# Mutating a nanobody against Cerberus

The target is the CTCK domain of Cerberus from Xenopus laevis.

Target sequence: CKTLPFTQNIVHENCDRMVIQNNLCFGKCISLHVPNQQDRRNTCSHCLPSKFTLNHLTLNCTGSKNVVKVVMMVEECTCEAHKSN

Starting nanobody, numbered sequentially along the chain: AVQLQASGGGFVQPGGSLRLSCAASGFTFRDILSGWFRQAPGKEREFVSSIIWRSGRTNYADSVKGRFTISRDNSKNTVYLQMNSLRAEDTATYYCAKLFLEERFLFDTYWGQGTQVTVSS

In silico complex, binder last:
Amino acid sequence: CKTLPFTQNIVHENCDRMVIQNNLCFGKCISLHVPNQQDRRNTCSHCLPSKFTLNHLTLNCTGSKNVVKVVMMVEECTCEAHKSN
Amino acid sequence: AVQLQASGGGFVQPGGSLRLSCAASGFTFRDILSGWFRQAPGKEREFVSSIIWRSGRTNYADSVKGRFTISRDNSKNTVYLQMNSLRAEDTATYYCAKLFLEERFLFDTYWGQGTQVTVSS
Repeated sequence: CKTLPFTQNIVHENCDRMVIQNNLCFGKCISLHVPNQQDRRNTCSHCLPSKFTLNHLTLNCTGSKNVVKVVMMVEECTCEAHKSN
Repeated sequence: AVQLQASGGGFVQPGGSLRLSCAASGFTFRDILSGWFRQAPGKEREFVSSIIWRSGRTNYADSVKGRFTISRDNSKNTVYLQMNSLRAEDTATYYCAKLFLEERFLFDTYWGQGTQVTVSS
């Protein structure tokens, strides 16, 4: 489980395209089913962002309108266990 | 209508503590990211902290790591920010936000009214 760089295009109607460099999470994680446990917790792990920032981005739009987007800038990824019920 | 009510700001001396609250109403979905941003006069609004509603995973700006703690109360649909060891540079208007996934890593955002935090001798 690791980061994979990609170029992200942020597009909104009537606004200039904004291009940013980001990462996505890529790779395998282990699913664990523990038989004969009284706590019937099924553990599925997913490759998810573990460290990120949230960027407040302003797009330039026609008619002097400004559109604000928030983007998750992924810095690290890890396998995160998720309880399924 | 969706409403976010931020509260808990105030005047505090350096090294002091404050706890901010953000109560949300009118939301009909649960797969969201909640967060705190801050804006000092003449500066851009900057990320402070976030919490993933479903998993509870937290994230922090480097400038506040170890001093601030984000938490939530799902039964009250409320997000908290415990701010310890406050410094003069933490002086800002603090905004809470709820973020809803629009597409890959891009969020549609609902903002609360800000609450002022002033750290001064």

All structures and binding changes here come from a computational model, not from measurement.

## Step 1: Leu33 to Met, Asn59 to Gln, Phe105 to Val, Thr109 to Met

Q: Is this variant predicted to bind more tightly than the starting nanobody, our incumbent?

A: No, less tightly. The mutations span all three binding loops: CDR1 (33), CDR2 (59) and CDR3 (105, 109). Neither design can be placed reliably on the target, so contacts cannot explain the loss.

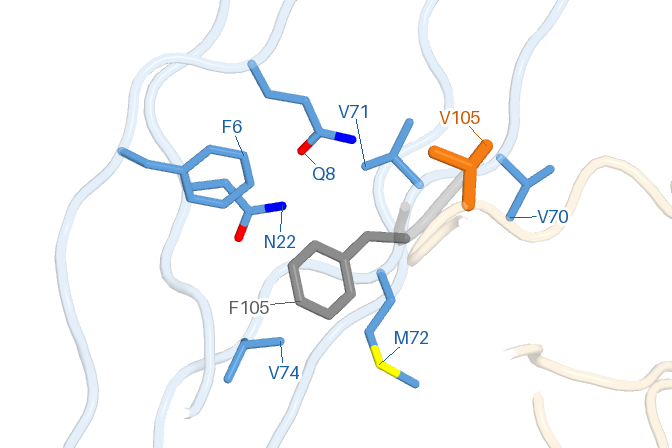
Phe105 to Val, with the old side chain gray, the new one orange, and target residues including Phe6, Met72 and Val74 blue. Throughout, dashed lines are the polar contacts of just the one model drawn; only those that persist from model to model count as bonds in the text.

## Step 2: Arg57 to Ala, Asp108 to Asn, Thr109 to Leu

Q: How does this variant bind compared with the incumbent?

A: It is predicted to bind more weakly. CDR2 loses a positive charge, while CDR3 loses a negative one and gains a hydrophobic side chain. No clear binding mode emerges.

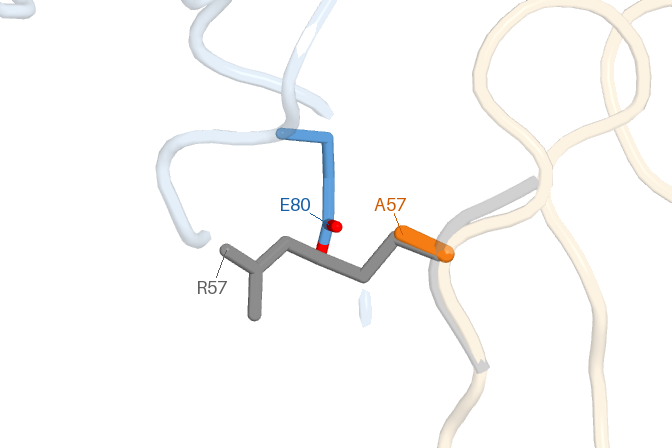
Arg57 to Ala with target Glu80, the old binder overlaid on the new pose.

## Step 3: Leu33 to Pro, Leu101 to Arg, Arg104 to Ile

Q: Would these mutations compromise the binder's hold?

A: Yes, the modelled hold weakens. Proline constrains the CDR1 backbone, and a positive charge shifts along CDR3, but without a dependable complex the cause is unknown.

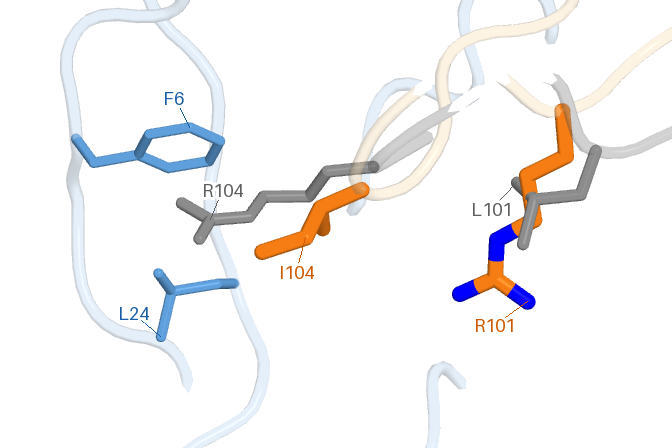
Arg104 to Ile and Leu101 to Arg, with target Phe6 and Leu24.

## Step 4: Arg104 to Leu, Phe107 to Tyr

Q: Could this pair boost affinity for the target?

A: No, predicted affinity falls. CDR3 trades a charge for a hydrophobic side chain and adds a hydroxyl to a ring. Where it meets the target remains uncertain.

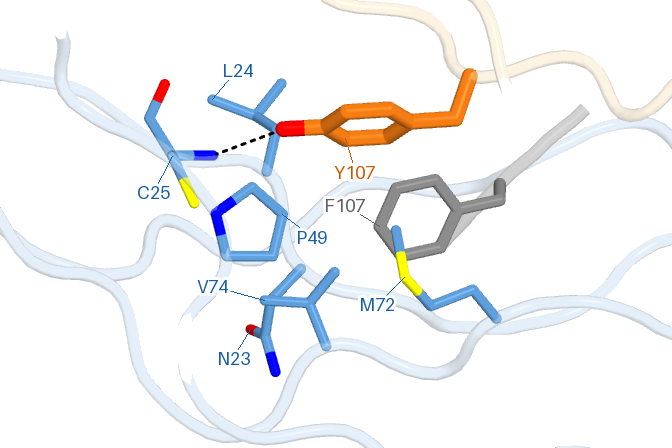
Phe107 to Tyr with target Leu24, Pro49 and Met72, the old binder overlaid on the new pose.

## Step 5: Asn59 to Leu, Phe105 to Met

Q: Is this variant expected to bind more tightly than the incumbent?

A: No, less tightly. CDR2 gives up a polar amide, and a CDR3 ring becomes a flexible chain. There are no trustworthy contacts to interpret.

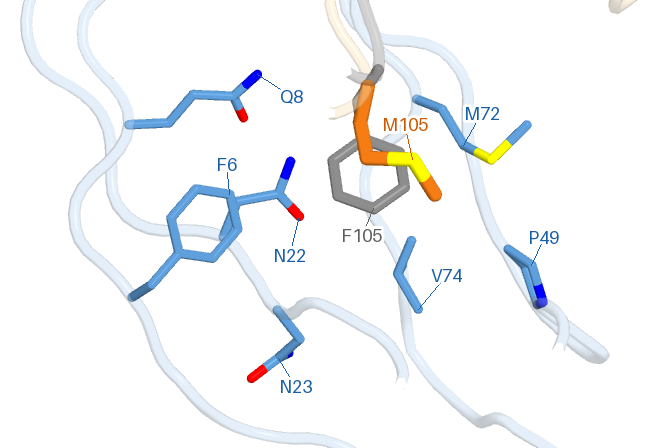
Phe105 to Met, with target Phe6, Pro49, Met72 and Val74.

## Step 6: Arg54 to Tyr, Ser55 to Asn, Phe105 to Met

Q: How does binding compare with the incumbent's?

A: Computed binding is weaker. Met105 in CDR3 now comes with different CDR2 mutations, and the binder's placement is again unresolved.

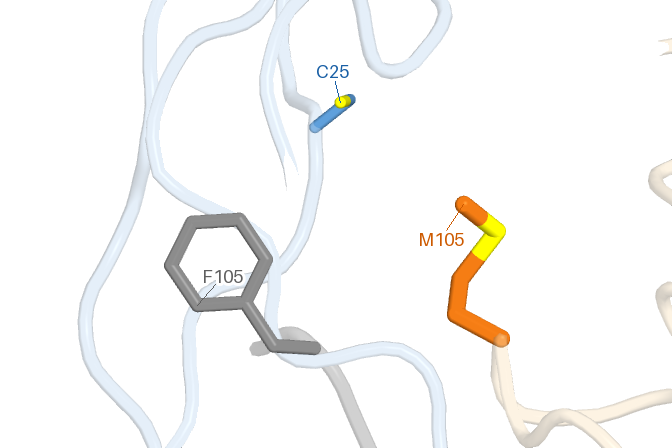
Phe105 to Met with target Cys25, the old binder overlaid on the new pose.

## Step 7: Leu33 to Phe, Ser50 to Ala, Arg54 to Tyr, Phe107 to Tyr

Q: Would this set loosen the binder's grip?

A: Yes, it is predicted to. The variant has extra aromatic rings in CDR1 and CDR2, but although such rings are common at interfaces, it finds no definite fit.

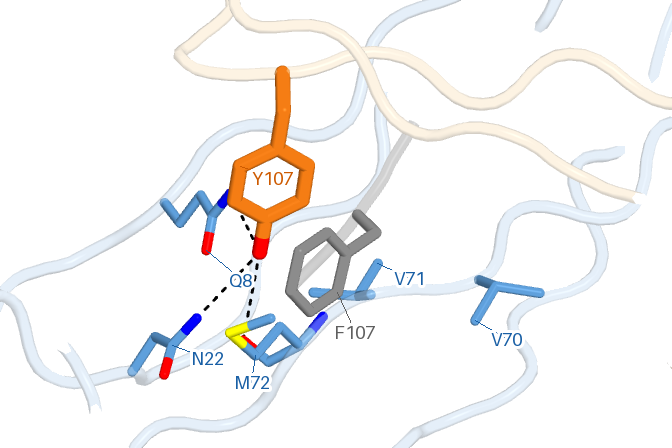
Phe107 to Tyr with target Gln8, Val70 and Met72, the old binder overlaid on the new pose.

## Step 8: Ser55 to Asn, Arg57 to Leu, Leu99 to Ala, Phe105 to Tyr

Q: Could these mutations strengthen binding?

A: No, they reduce predicted binding. With two changes in CDR2, two in CDR3 and no reliable complex, none can be singled out.

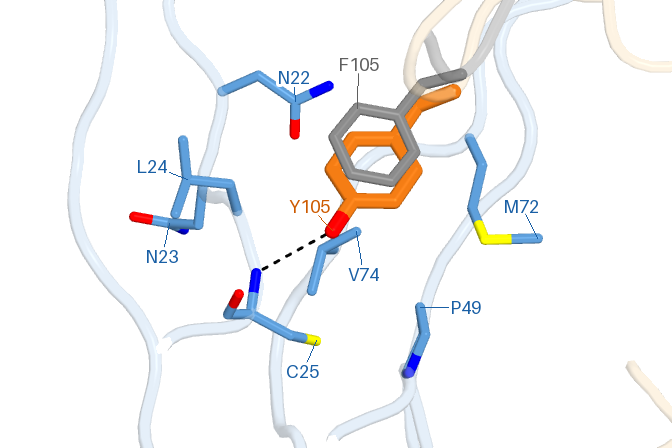
Phe105 to Tyr, with target Leu24, Cys25, Pro49 and Met72.

## Step 9: Asn59 to Asp, Phe105 to Ile, Leu106 to Ser

Q: Does this variant bind more tightly than the incumbent in the model?

A: No, less tightly. CDR2 gains a negative charge and CDR3 loses hydrophobic surface, but the docking is too uncertain to show which matters.

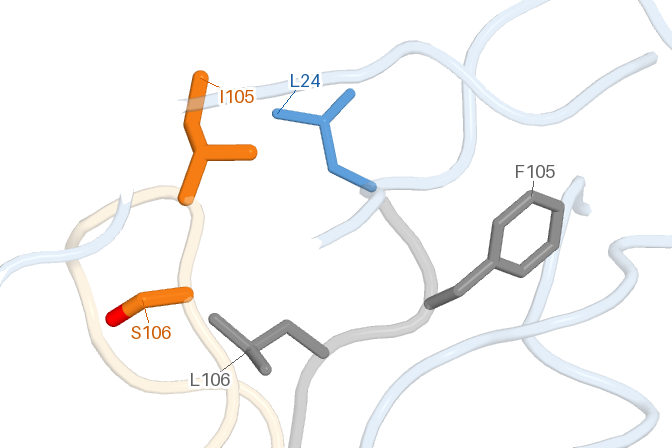
Phe105 to Ile and Leu106 to Ser with target Leu24, the old binder overlaid on the new pose.

## Step 10: Phe105 to Gln, Phe107 to Met

Q: How does this variant compare with the incumbent?

A: It is expected to bind more weakly. CDR3 loses two aromatic rings, again with no dependable contacts to explain the result. The starting nanobody remains the incumbent.

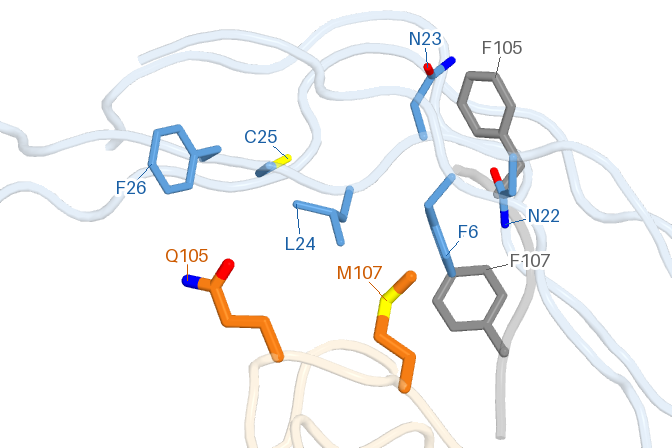
Phe105 to Gln and Phe107 to Met with target Phe6, Leu24 and Phe26, the old binder overlaid on the new pose.

## Step 11: Arg104 to Leu, Phe105 to Tyr

Q: Would this pair compromise the binder's hold?

A: Unlikely; the predicted hold is far tighter, and this variant becomes the incumbent.

A defined interface now appears. In CDR3, Leu104 rests against target Phe6, and its backbone hydrogen-bonds to target Gln8. Binder Tyr105 nestles among target Phe6, Leu24, Pro49, Met72 and Val74. Its side chain hydrogen-bonds to the backbone of target Cys25, while its own backbone pairs with that of target Met72.

This hydrophobic patch plausibly suits leucine better than charged arginine, and tyrosine offers a hydroxyl that phenylalanine lacks. Neither mutation earns sole credit: each appeared with other partners in a losing variant (steps 4 and 8).

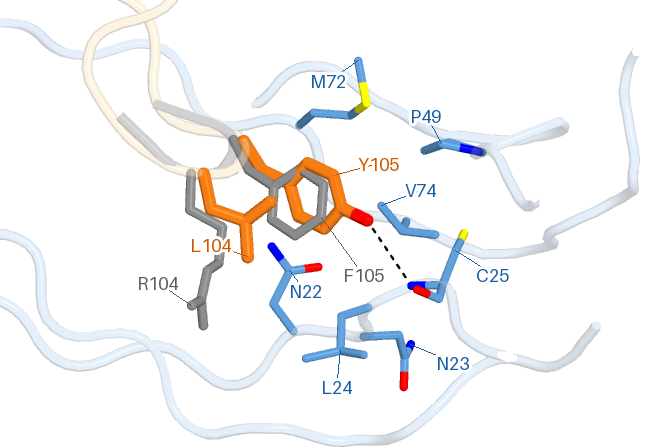
Phe105 to Tyr and Arg104 to Leu, with target Leu24, Cys25, Pro49, Met72 and Val74.

## Step 12: Leu33 to Ile, Ile52 to Met, Arg54 to Ser, Phe107 to Tyr

Q: Could these mutations boost affinity?

A: No, predicted binding stays about level, and the incumbent is kept.

In CDR2, Met52 lies against target Phe52 and Ser54 grazes target His82, where their predecessors had no lasting contact. In CDR1, Ile33 only brushes target Leu54 and Met72, as leucine did. In CDR3, Tyr107 keeps the backbone hydrogen bond to target Val70 and the packing with Met72, but loses the packing with Val70.

Elsewhere, binder Leu104 reaches target Leu24, while the binder's framework loses contacts: Phe37 with target Leu54 and Val70, and Arg45 with target His56. Gains and losses may cancel.

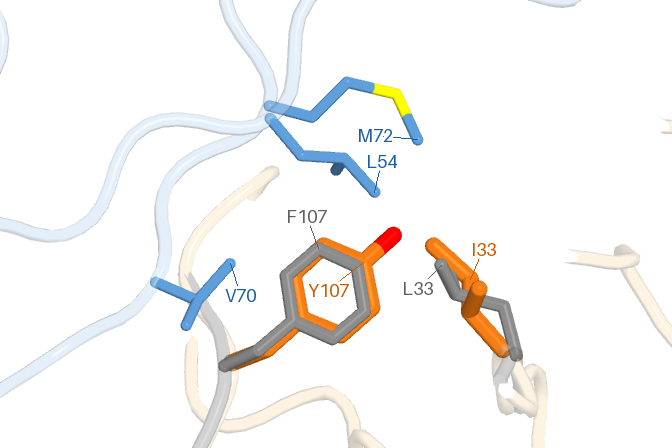
Phe107 to Tyr and Leu33 to Ile, with target Leu54, Val70 and Met72.

## Step 13: Ile52 to Met, Arg57 to Leu, Phe107 to Tyr

Q: Is this variant predicted to bind more tightly than the incumbent?

A: No, less tightly, so it is set aside.

In CDR2, Arg57 forms a salt bridge with target Glu80 and a hydrogen bond to the backbone of target Ser50. Leucine keeps only the packing against Ser50. Binder Met52 finds no consistent partner this time, and Tyr107 matches phenylalanine's contacts.

Binder Leu33, Arg54 and Leu104 gain contacts with target Leu54, Lys83 and Leu24, respectively, while binder Phe37 leaves target Leu54 and binder Thr109 leaves target Val70. The lost polar bonds may contribute, but their effect is not isolated.

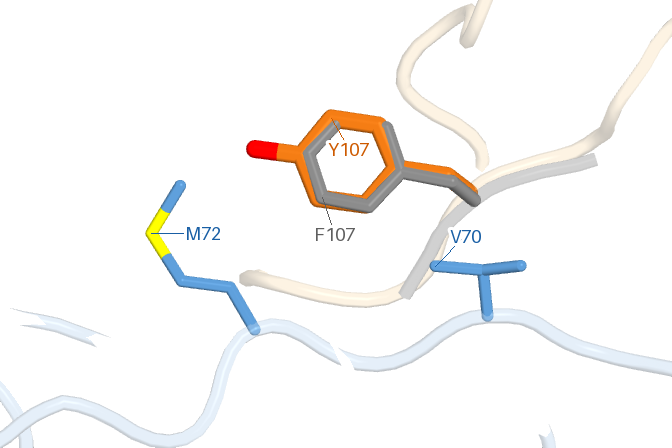
Phe107 to Tyr, with target Val70 and Met72.

## Step 14: Leu99 to Ala, Glu102 to Arg, Phe107 to Tyr

Q: How does this variant bind relative to the incumbent?

A: It is predicted to bind far more weakly, and the incumbent stays.

The defined binding mode disappears. In the incumbent's CDR3, Leu99 presses on target Val70, and Glu102 forms a salt bridge with target Lys69. Alanine probably leaves a gap, and arginine would face a like charge. Either could be responsible. Binder Tyr107 is a weaker suspect, since the complex survives it in steps 12 and 13.

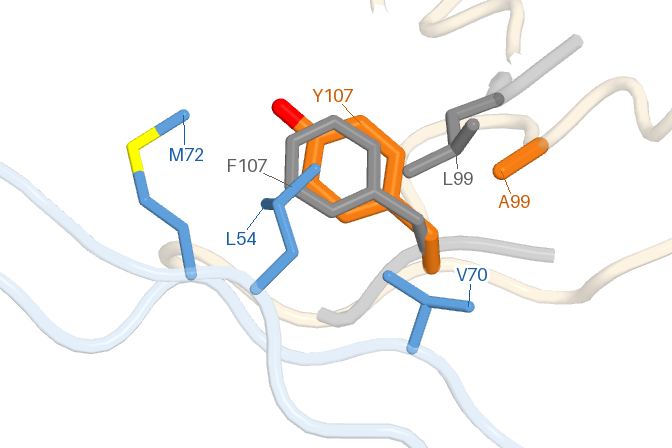
Phe107 to Tyr and Leu99 to Ala, with target Leu54, Val70 and Met72.

## Step 15: Phe29 to Ser, Arg57 to Leu, Phe107 to Tyr, Thr109 to Ala

Q: Would this set weaken the binder's hold?

A: Unlikely; the modelled hold tightens, and all four mutations pass into the new incumbent.

CDR1 position 29 has no lasting target contact before or after. Binder Leu57 again stays against target Ser50 but gives up arginine's polar bonds. In CDR3, Tyr107 retains the backbone bond to target Val70 and the packing with Met72. Binder Tyr107, Ala109 and Phe37 all lose packing against Val70, though Ala109 still grazes it. Binder Leu33 settles onto target Leu54.

These contacts do not readily explain the gain. Step 13 shares Leu57 and Tyr107, so the difference presumably lies with Ser29, Ala109 or keeping Ile52.

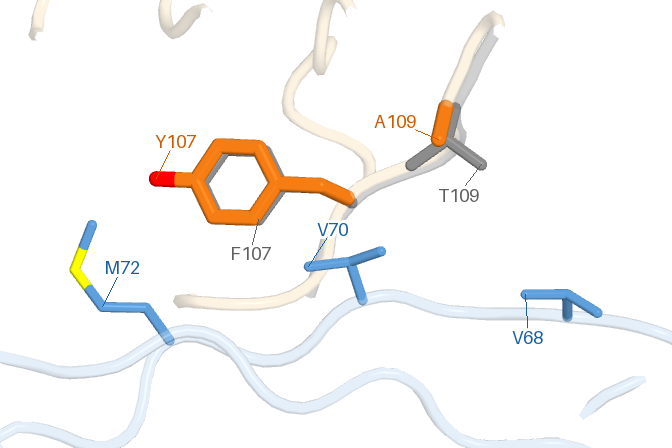
Phe107 to Tyr and Thr109 to Ala, with target Val68, Val70 and Met72.

## Step 16: Leu33 to Ile, Ile52 to Met, Glu103 to Gly

Q: Could these mutations raise affinity?

A: Yes, predicted binding improves slightly, and this variant becomes the incumbent.

In CDR2, Met52 sits against target Phe52, which isoleucine only skimmed; the longer, flexible side chain may reach the ring more easily. In CDR1, Ile33 eases off target Leu54, just brushing it and Met72, while binder Leu99 gains contact with Leu54. CDR3 position 103 has no consistent partner in either form, though glycine may free the loop. Met52 cannot take sole credit, as the variants carrying it in steps 12 and 13 bring no gain.

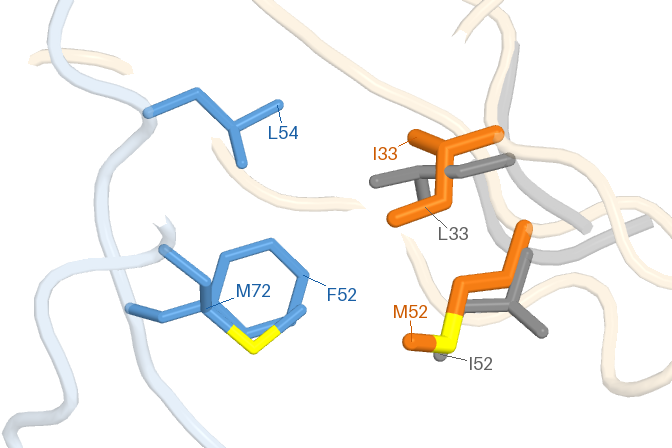
Leu33 to Ile and Ile52 to Met, with target Phe52, Leu54 and Met72.

## The resulting design and what the target wants

The step 16 variant is the best overall, carrying the mutations of steps 11, 15 and 16. It is predicted to bind far better than the start, with moderate confidence in its interface.

Final sequence: AVQLQASGGGFVQPGGSLRLSCAASGFTSRDIISGWFRQAPGKEREFVSSIMWRSGLTNYADSVKGRFTISRDNSKNTVYLQMNSLRAEDTATYYCAKLFLEGLYLYDAYWGQGTQVTVSS

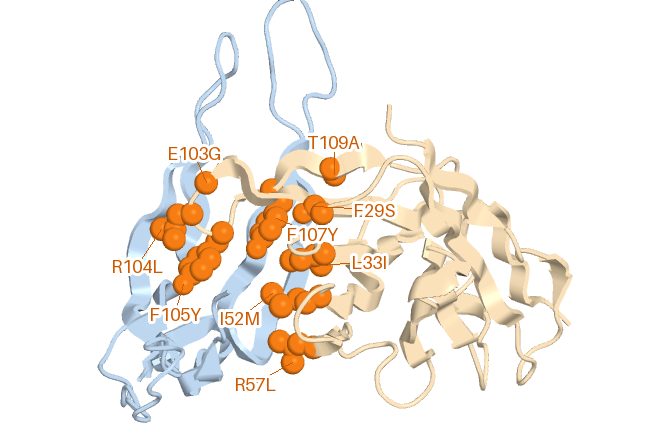
The whole final complex, with the target pale blue, the binder pale orange and side chains that differ from the start as orange spheres.

The predictions favor a CDR3 that covers the target's hydrophobic strands and hydrogen-bonds to their backbone. Binder Leu104 and Tyr105 supply an aliphatic side chain and a hydroxyl-bearing ring for the patch around target Phe6 and Leu24. Binder position 107 accepts phenylalanine or tyrosine against target Met72. Hydrophobic Leu99 covers target Leu54 and Val70, and Leu106 meets target Ile10 and Lys69. The binder's acidic Glu102 and Asp108 both pair with that lysine.

Around this core, CDR2 places Met52 and hydrogen-bonding Asn59 at target Phe52, and Leu57 at target Ser50. In the framework, aromatic Phe37 and Phe47 cover target Leu54, while Arg45 and Trp111 lie against target His56. Several of these residues are never varied, so their roles are inferred from contacts alone.

The predictions argue most strongly against shrinking binder Leu99 while reversing the charge at 102. They also disfavor every variant lacking an aromatic ring at 105, although each carries other mutations too. The salt bridge to target Glu80, by contrast, appears dispensable in a suitable combination.